# Fitting a minibinder to a bacterial YbjN domain

The surface this minibinder covers, on a bacterial YbjN domain-containing protein, is a sheet with its neighboring loops and an adjacent helix.

Target sequence: MAGFEYLKKFFQSENFRYEEEEGILSFKIQGVNYFAFTNDSPFLQIVIVCNISNKDKTKILEICNELNSDKFVTKFILRGERVWCSYEFNPSEHTSSDEFMAIFSILDKTSDEFLEKMSKL

Starting binder, 91 residues: GKDGKPTRVEIEPKPPSKSARIDVYYGDDEPVVFTNYDVKGFDKIANSLKGKDFSLEDAKKLLKDLGIDPDNAKEQYKKWKKEIIEEIKKQ

Computed backbone of the complex, before any changes:
Amino acid sequence: MAGFEYLKKFFQSENFRYEEEEGILSFKIQGVNYFAFTNDSPFLQIVIVCNISNKDKTKILEICNELNSDKFVTKFILRGERVWCSYEFNPSEHTSSDEFMAIFSILDKTSDEFLEKMSKL
Amino acid sequence: GKDGKPTRVEIEPKPPSKSARIDVYYGDDEPVVFTNYDVKGFDKIANSLKGKDFSLEDAKKLLKDLGIDPDNAKEQYKKWKKEIIEEIKKQ
Repeated sequence: MAGFEYLKKFFQSENFRYEEEEGILSFKIQGVNYFAFTNDSPFLQIVIVCNISNKDKTKILEICNELNSDKFVTKFILRGERVWCSYEFNPSEHTSSDEFMAIFSILDKTSDEFLEKMSKL
Repeated sequence: GKDGKPTRVEIEPKPPSKSARIDVYYGDDEPVVFTNYDVKGFDKIANSLKGKDFSLEDAKKLLKDLGIDPDNAKEQYKKWKKEIIEEIKKQ
């Protein structure tokens, strides 16, 4: 679980608050809620969960597919009644604070694109 | 309040998107924060709120439109978090 430990070290060094429950981190960066986990893989997943008012699964999946086709490093997955924007990578001891912050920024910006498209339906 | 009812609600738009950050306060306790909701017509709402107080009753109506019970927001947030954790564990 090396990736999980590198994220925790980043939080501790920057004095970011986080909660850990059952191998899953939950935390806020600039007011945005995130979850991070590995599920015993070598990859760290960092996710934003999007809450949507329009429940039309066909339109939800069309928007997910559109963004999955357009974006290089994130993926959108419908899970139950919510859409997850996920970023997966393998951090190392050399992963900088700026790299972690860039990932959070990518997730925030990309999930906002999804929410904007959903709001126009 | 100790009765679980909100005492103040703050709503901050997340430009350029149609999403918002919503902070629900219960006295001086840490607020319950809701983010990443699609809010149809939010640009109009955000523009109308510039420089004006947003009443608690107006905020409660917005929360209800998003599927958030303002009188049960703490429990809904806890349930939301548990649901997400359970979905992660299924991966």

The target's sheet offers hydrophobic Ile24, Phe35, Phe37, Val49 and Trp84, bordered by charged residues, while its helix presents Asp112, Leu115 and Glu116. The binder lays its third helix on the sheet and extends its strands and loops alongside.

Every structure and binding verdict here is a computed prediction, not a measurement. Each design is made from, and compared with, the best so far: the incumbent.

## Design 1

What follows from P16K and E30D in loops, T35N in strand 3 and Q76E in helix 3?

Result: Predicted affinity is higher, and all four mutations carry forward. Binder Asp30 forms a salt bridge with target Arg17, which Glu30 only grazed. Asn35, replacing a loosely engaged threonine, packs against target Val32 and hydrogen-bonds to target Asn33. Binder Lys16 and Glu76 add little contact. The polar gains may explain the improvement, but no mutation is isolated.

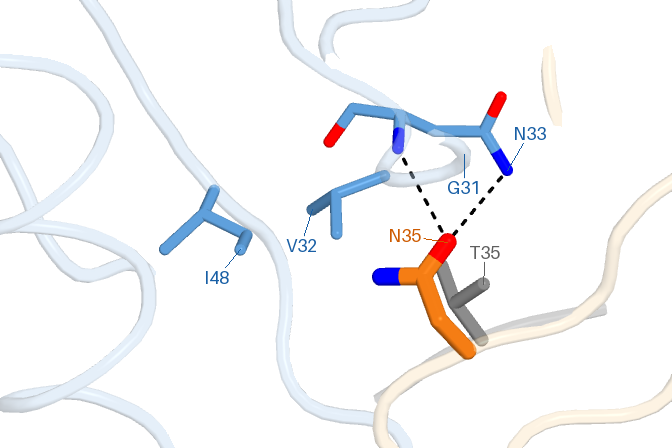
T35N near target Gly31, Val32 and Asn33, with the old side chain gray, the new one orange and target residues blue. Here and below, any dashes link polar atoms that lie close in one sampled model; the text goes by what most predictions agree on, which may be fewer bonds.

## Design 2

How do A20L in strand 2 and K44P in helix 1 fare?

Result: The pair is predicted to be deleterious. Neither position holds a contact with the target, before or after. Proline lacks a backbone hydrogen-bond donor and could disturb the helix, but that is inference.

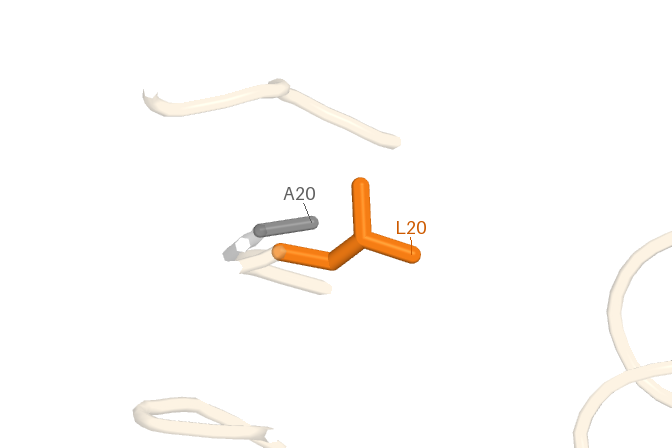
A20L, with no target residue close enough to draw.

## Design 3

Does helix 3 benefit from I84F?

Result: This design is expected to be a weaker binder. Ile84 nestles among target Phe35, Val49, Arg82 and Trp84; phenylalanine keeps the hydrophobic partners but loses Arg82. A flat, bulky ring probably fits this space less well than a branched chain.

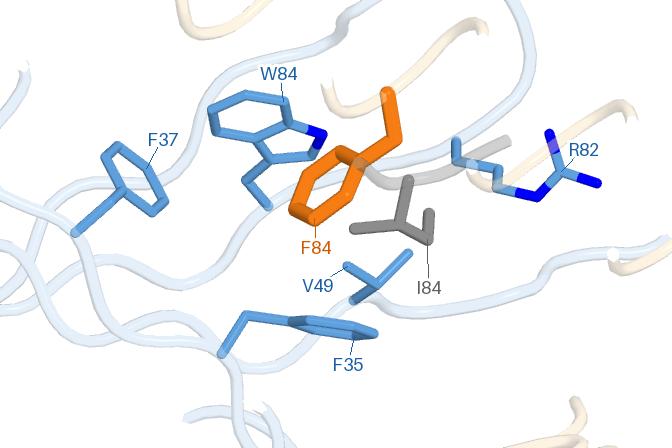
I84F among target Phe35, Val49, Arg82 and Trp84.

## Design 4

What about D23Y in strand 2 with E86D in helix 3?

Result: The design outperforms in silico and becomes the incumbent. Binder Tyr23 brushes target Gln30 and Gly31, where aspartate had no lasting contact. Shortening binder residue 86 withdraws its negative charge from target Glu22 in this model. Added surface or reduced repulsion could be responsible.

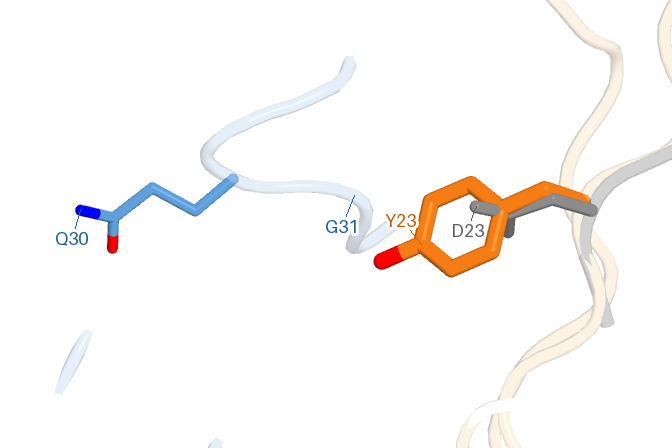
D23Y beside target Gln30 and Gly31.

## Design 5

What happens with W80E and K81W, neighbors in helix 3?

Result: Predicted affinity is much lower. Trp80 packs on target Asn33 and Phe35 and hydrogen-bonds to target Asn51; glutamate trades this for a salt bridge with target Arg82. The new Trp81 still touches target Phe35 but forfeits lysine's bridge to target Glu19. Ring and charge seem better placed as they were.

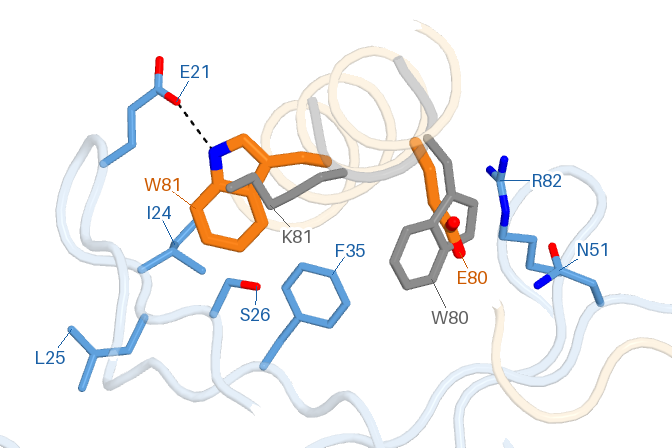
W80E and K81W near target Glu21, Ser26, Phe35, Asn51 and Arg82.

## Design 6

How does the loop mutation D30E combine with E87F in helix 3?

Result: The combination is predicted to be harmful. Binder Glu30 bridges to target Lys28 as well as Arg17, and Phe87 adds target Arg79 to the existing packing on target Trp84. These gains do not explain the outcome, though binder Pro31 does lose a backbone hydrogen bond to target Lys28.

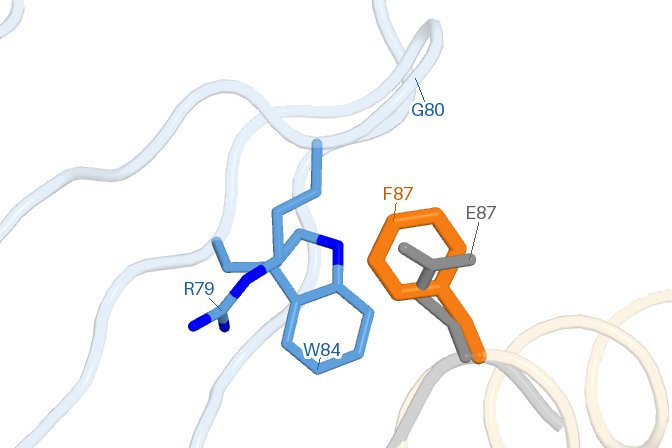
E87F beside target Arg79 and Trp84.

## Design 7

What does N36L do in strand 3?

Result: It is predicted to be beneficial and is kept. Asn36 packs on target Cys50 and Leu115 and hydrogen-bonds to target Asn51 and Ser111, whereas leucine has no persistent partner. Elsewhere, binder Arg21 and Val33 gain contacts with target Gly31. The local losses cannot explain the benefit; perhaps the binder settles into a different fit.

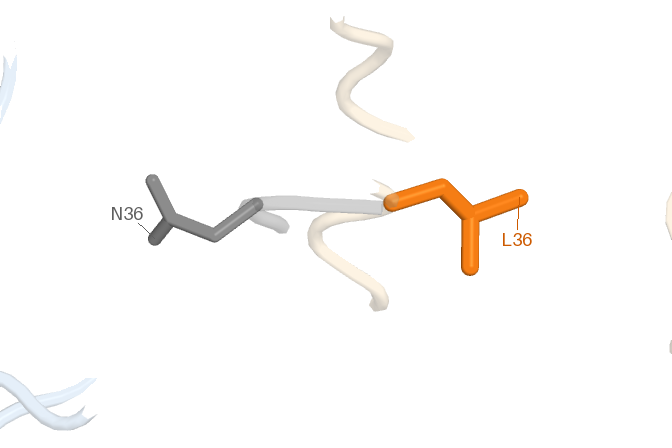
N36L, with the old binder overlaid on the new pose and no target residue near enough to draw.

## Design 8

What comes of K16H in a loop plus K82Y, I85R and I88L in helix 3?

Result: The design underperforms badly in silico, and its placement is too uncertain to assign contacts. In the incumbent, Lys16 touches target Glu116, Lys82 pairs with target Glu22, and Ile85 and Ile88 both cover target Ile24 and Phe35. Disrupting that hydrophobic packing is a plausible cause, though unproven.

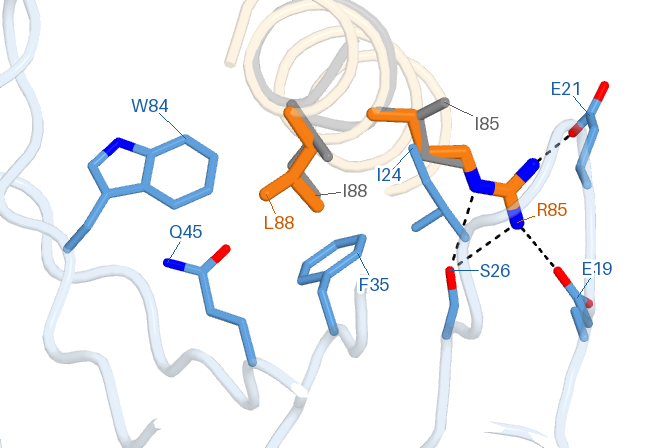
I85R and I88L near target Glu21, Ile24, Phe35 and Trp84.

## Design 9

Are D38Y in a loop and K82T in helix 3 an improvement?

Result: Predicted affinity is lower. Tyr38 rests on target Met118 and Ser119, abandoning aspartate's salt bridge with target Lys55. Thr82 loses lysine's bridge to target Glu22. The new packing apparently fails to repay the lost charge pairs.

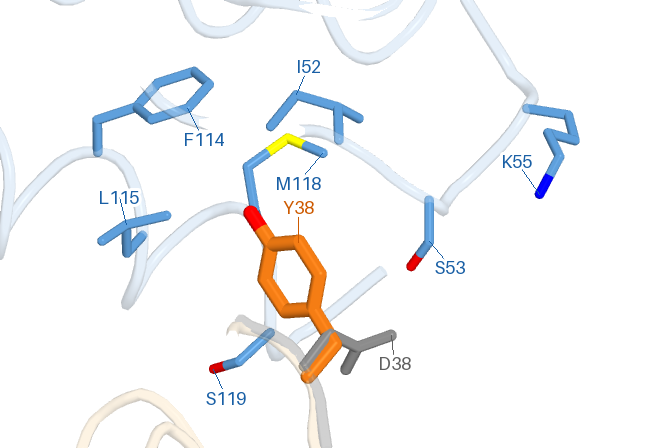
D38Y near target Lys55, Met118 and Ser119.

## Design 10

What is the effect of K14Y in strand 1 with the reversion Y23D in strand 2?

Result: A far weaker binder is expected. Binder residue 14 loses its salt bridge to target Asp112, and residue 23 no longer lies against target Gly31. Glycine leaves backbone exposed for a ring to cover, which may explain tyrosine's fit at 23, but either mutation could drive the drop.

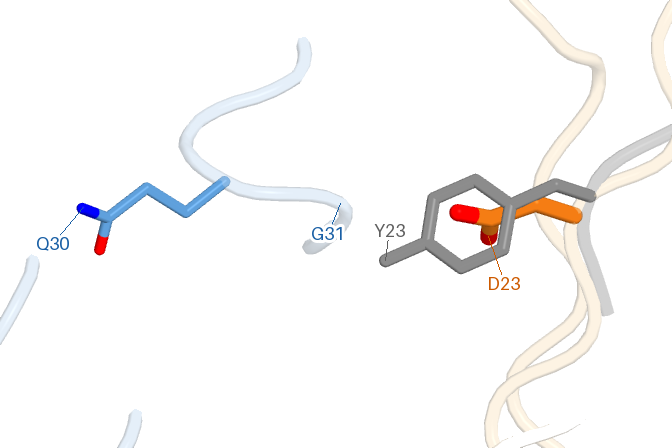
Y23D beside target Gln30 and Gly31.

## Design 11

How does strand 2 respond to K18F and R21K?

Result: Together they are predicted to be strongly deleterious. Phe18 packs against target Ser119, which lysine only skimmed. Arg21 hydrogen-bonds to the backbone of target Gln30 and Gly31, but Lys21 retains only the Gln30 bond. Arginine's broad, forked tip may suit this loop better.

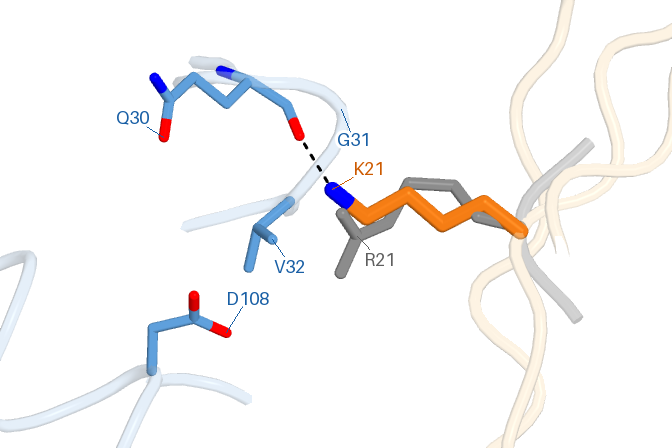
R21K near target Gln30, Gly31 and Asp108.

## Design 12

What if two loop acids are lengthened, by D30E and D38E?

Result: The change is predicted to be neutral, and the incumbent stays. Binder Glu30 preserves the bridges to target Arg17 and Lys28. Binder Glu38 exchanges the bridge to target Lys55 for hydrogen bonds with target Ser53 and Asn54. One polar arrangement seems to substitute for another.

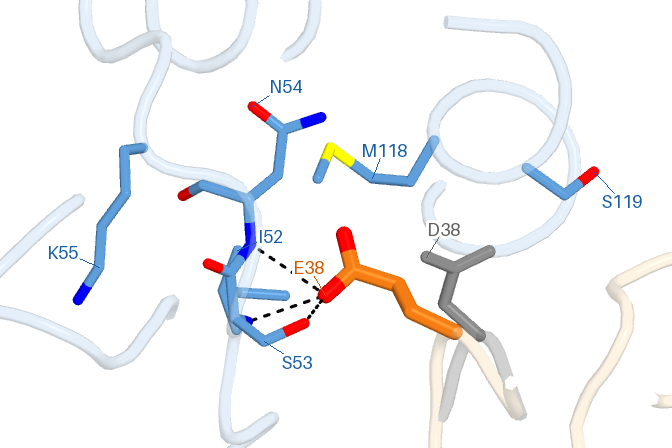
D38E near target Ser53, Asn54 and Lys55.

## Design 13

Do the loop mutations S17D and Q91E help?

Result: They are predicted to be harmful. Binder Glu91 turns simple packing on target Arg79 into a salt bridge. Asp17 keeps serine's contact with target Leu115 but sits beside acidic target Asp112 and Glu116. Repulsion there may outweigh the new bridge.

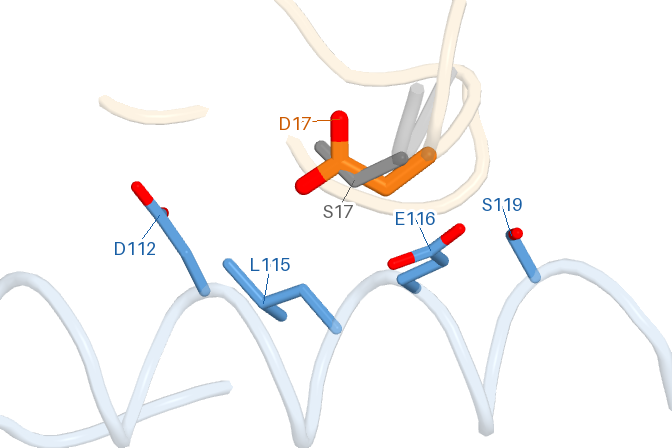
S17D near target Asp112, Leu115 and Glu116.

## Design 14

What happens when R21K in strand 2 and D30E in a loop join K81Y and E83Q in helix 3?

Result: Predicted affinity falls sharply. Binder Lys21 loses arginine's backbone hydrogen bonds, and Glu30 lacks the bridge to target Lys28. Tyr81 hydrogen-bonds to target Ser26 but gives up the bridge to target Glu19, while Gln83 reduces the bridge with target Arg82 to a hydrogen bond. These losses probably accumulate.

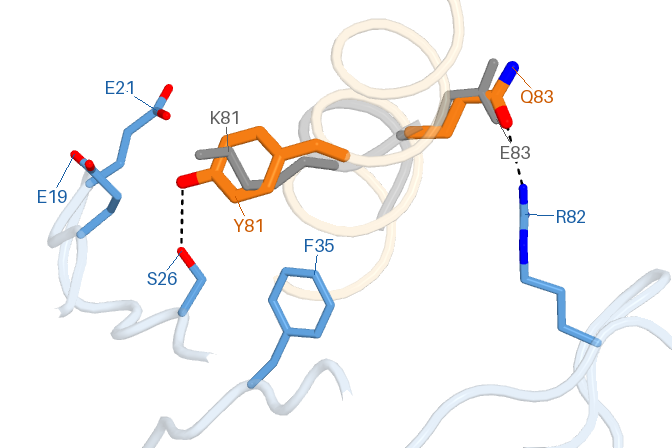
K81Y and E83Q near target Glu19, Ser26, Phe35 and Arg82.

## Design 15

How does N35Y in strand 3 fare with I84L, E87L and K89R in helix 3?

Result: The design is expected to be a much weaker binder, and no reliable bound arrangement emerges. The incumbent's Asn35 hydrogen-bonds to target Gly31, Ile84 packs into the hydrophobic patch, and Glu87 and Lys89 pair with target Arg82 and Glu22, respectively. All are altered at once, so the cause remains unclear.

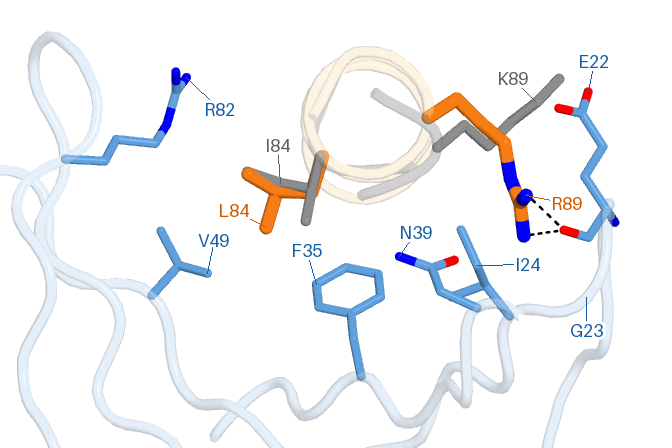
I84L and K89R near target Glu22, Phe35, Val49 and Arg82.

## Design 16

What about Y37L in a loop and I88T in helix 3?

Result: The pair underperforms by a wide margin in silico. Leu37 still reaches target Leu115 but loses tyrosine's packing on target Cys50 and the backbone hydrogen bond to target Ser53. Thr88 keeps isoleucine's other partners but misses target Phe35. A smaller, more polar side chain likely covers this hydrophobic surface poorly.

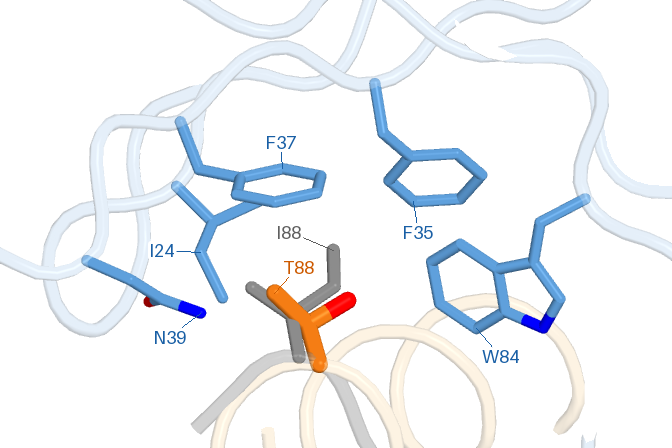
I88T among target Ile24, Phe35, Phe37 and Trp84.

## Design 17

Where do K18S in strand 2 and the loop mutations D30E, D38L and D71K lead?

Result: Predicted affinity is lower. Binder residues 18 and 30 keep similar contacts, and 71 stays clear of the target. Leu38 gains packing on target Ile52, Leu115, Met118 and Ser119 but loses the bridge to target Lys55. As with tyrosine, extra packing here may not replace an acid's polar bonds.

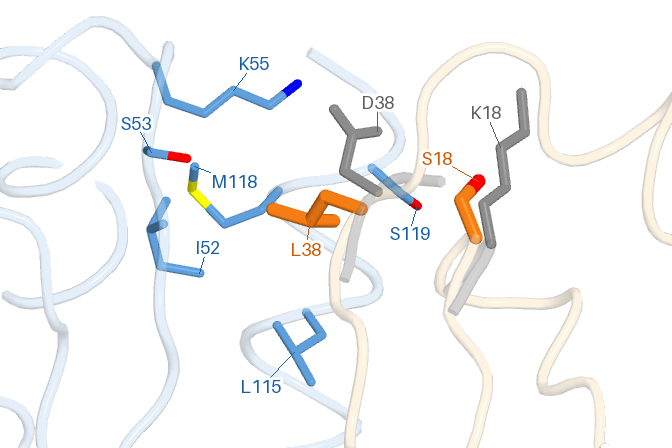
D38L and K18S near target Ile52, Lys55, Leu115 and Ser119.

## Design 18

What does A20L in strand 2 do when paired with S48I in helix 1?

Result: The pair is predicted to be helpful and is adopted. Neither position engages the target, old or new, although binder Tyr77 gains packing on target Asn33. The effect may be indirect, perhaps through packing within the binder. The contrast with design 2 casts suspicion on K44P, though the backgrounds differ.

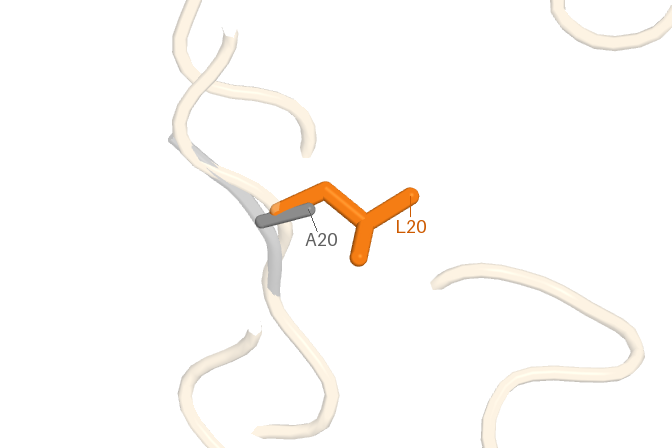
A20L, with no target residue within drawing range.

## What this target wants

Design 18 is the overall best, with a confidently modeled interface and much higher predicted affinity than the start. It carries P16K, A20L, D23Y, E30D, T35N, N36L, S48I, Q76E and E86D.

Final sequence: GKDGKPTRVEIEPKPKSKSLRIYVYYGDDDPVVFNLYDVKGFDKIANILKGKDFSLEDAKKLLKDLGIDPDNAKEEYKKWKKEIIDEIKKQ

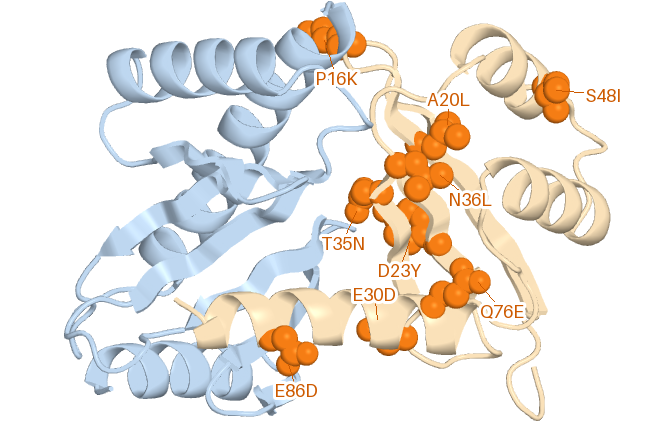
The final complex, with the target pale blue, the binder pale orange and mutated side chains as orange spheres.

The predictions favor a hydrophobic face on helix 3, with binder Trp80, Ile84, Ile85 and Ile88 covering target Phe35 and its neighbors. Around it, they favor complementary charges: binder Lys81 with target Glu19, binder Lys82 and Lys89 with target Glu22, and binder Glu83 with target Arg82.

Outside that helix, they favor binder Arg21, Tyr23 and Asn35 against the target's Gly31 loop, and binder Tyr37 against target Cys50 and Leu115. Acids suit binder position 30, facing target Arg17 and Lys28, and position 38, beside the target's Ser53 loop. Leucine is preferred to asparagine at binder position 36, despite making no lasting contact.

The predictions argue against phenylalanine at binder position 84. More tentatively, since these changes came in groups, they discourage polar replacements for the helix 3 isoleucines, hydrophobic residues at 38, lysine at 21 and an acid at 17 beside the target's acidic helix.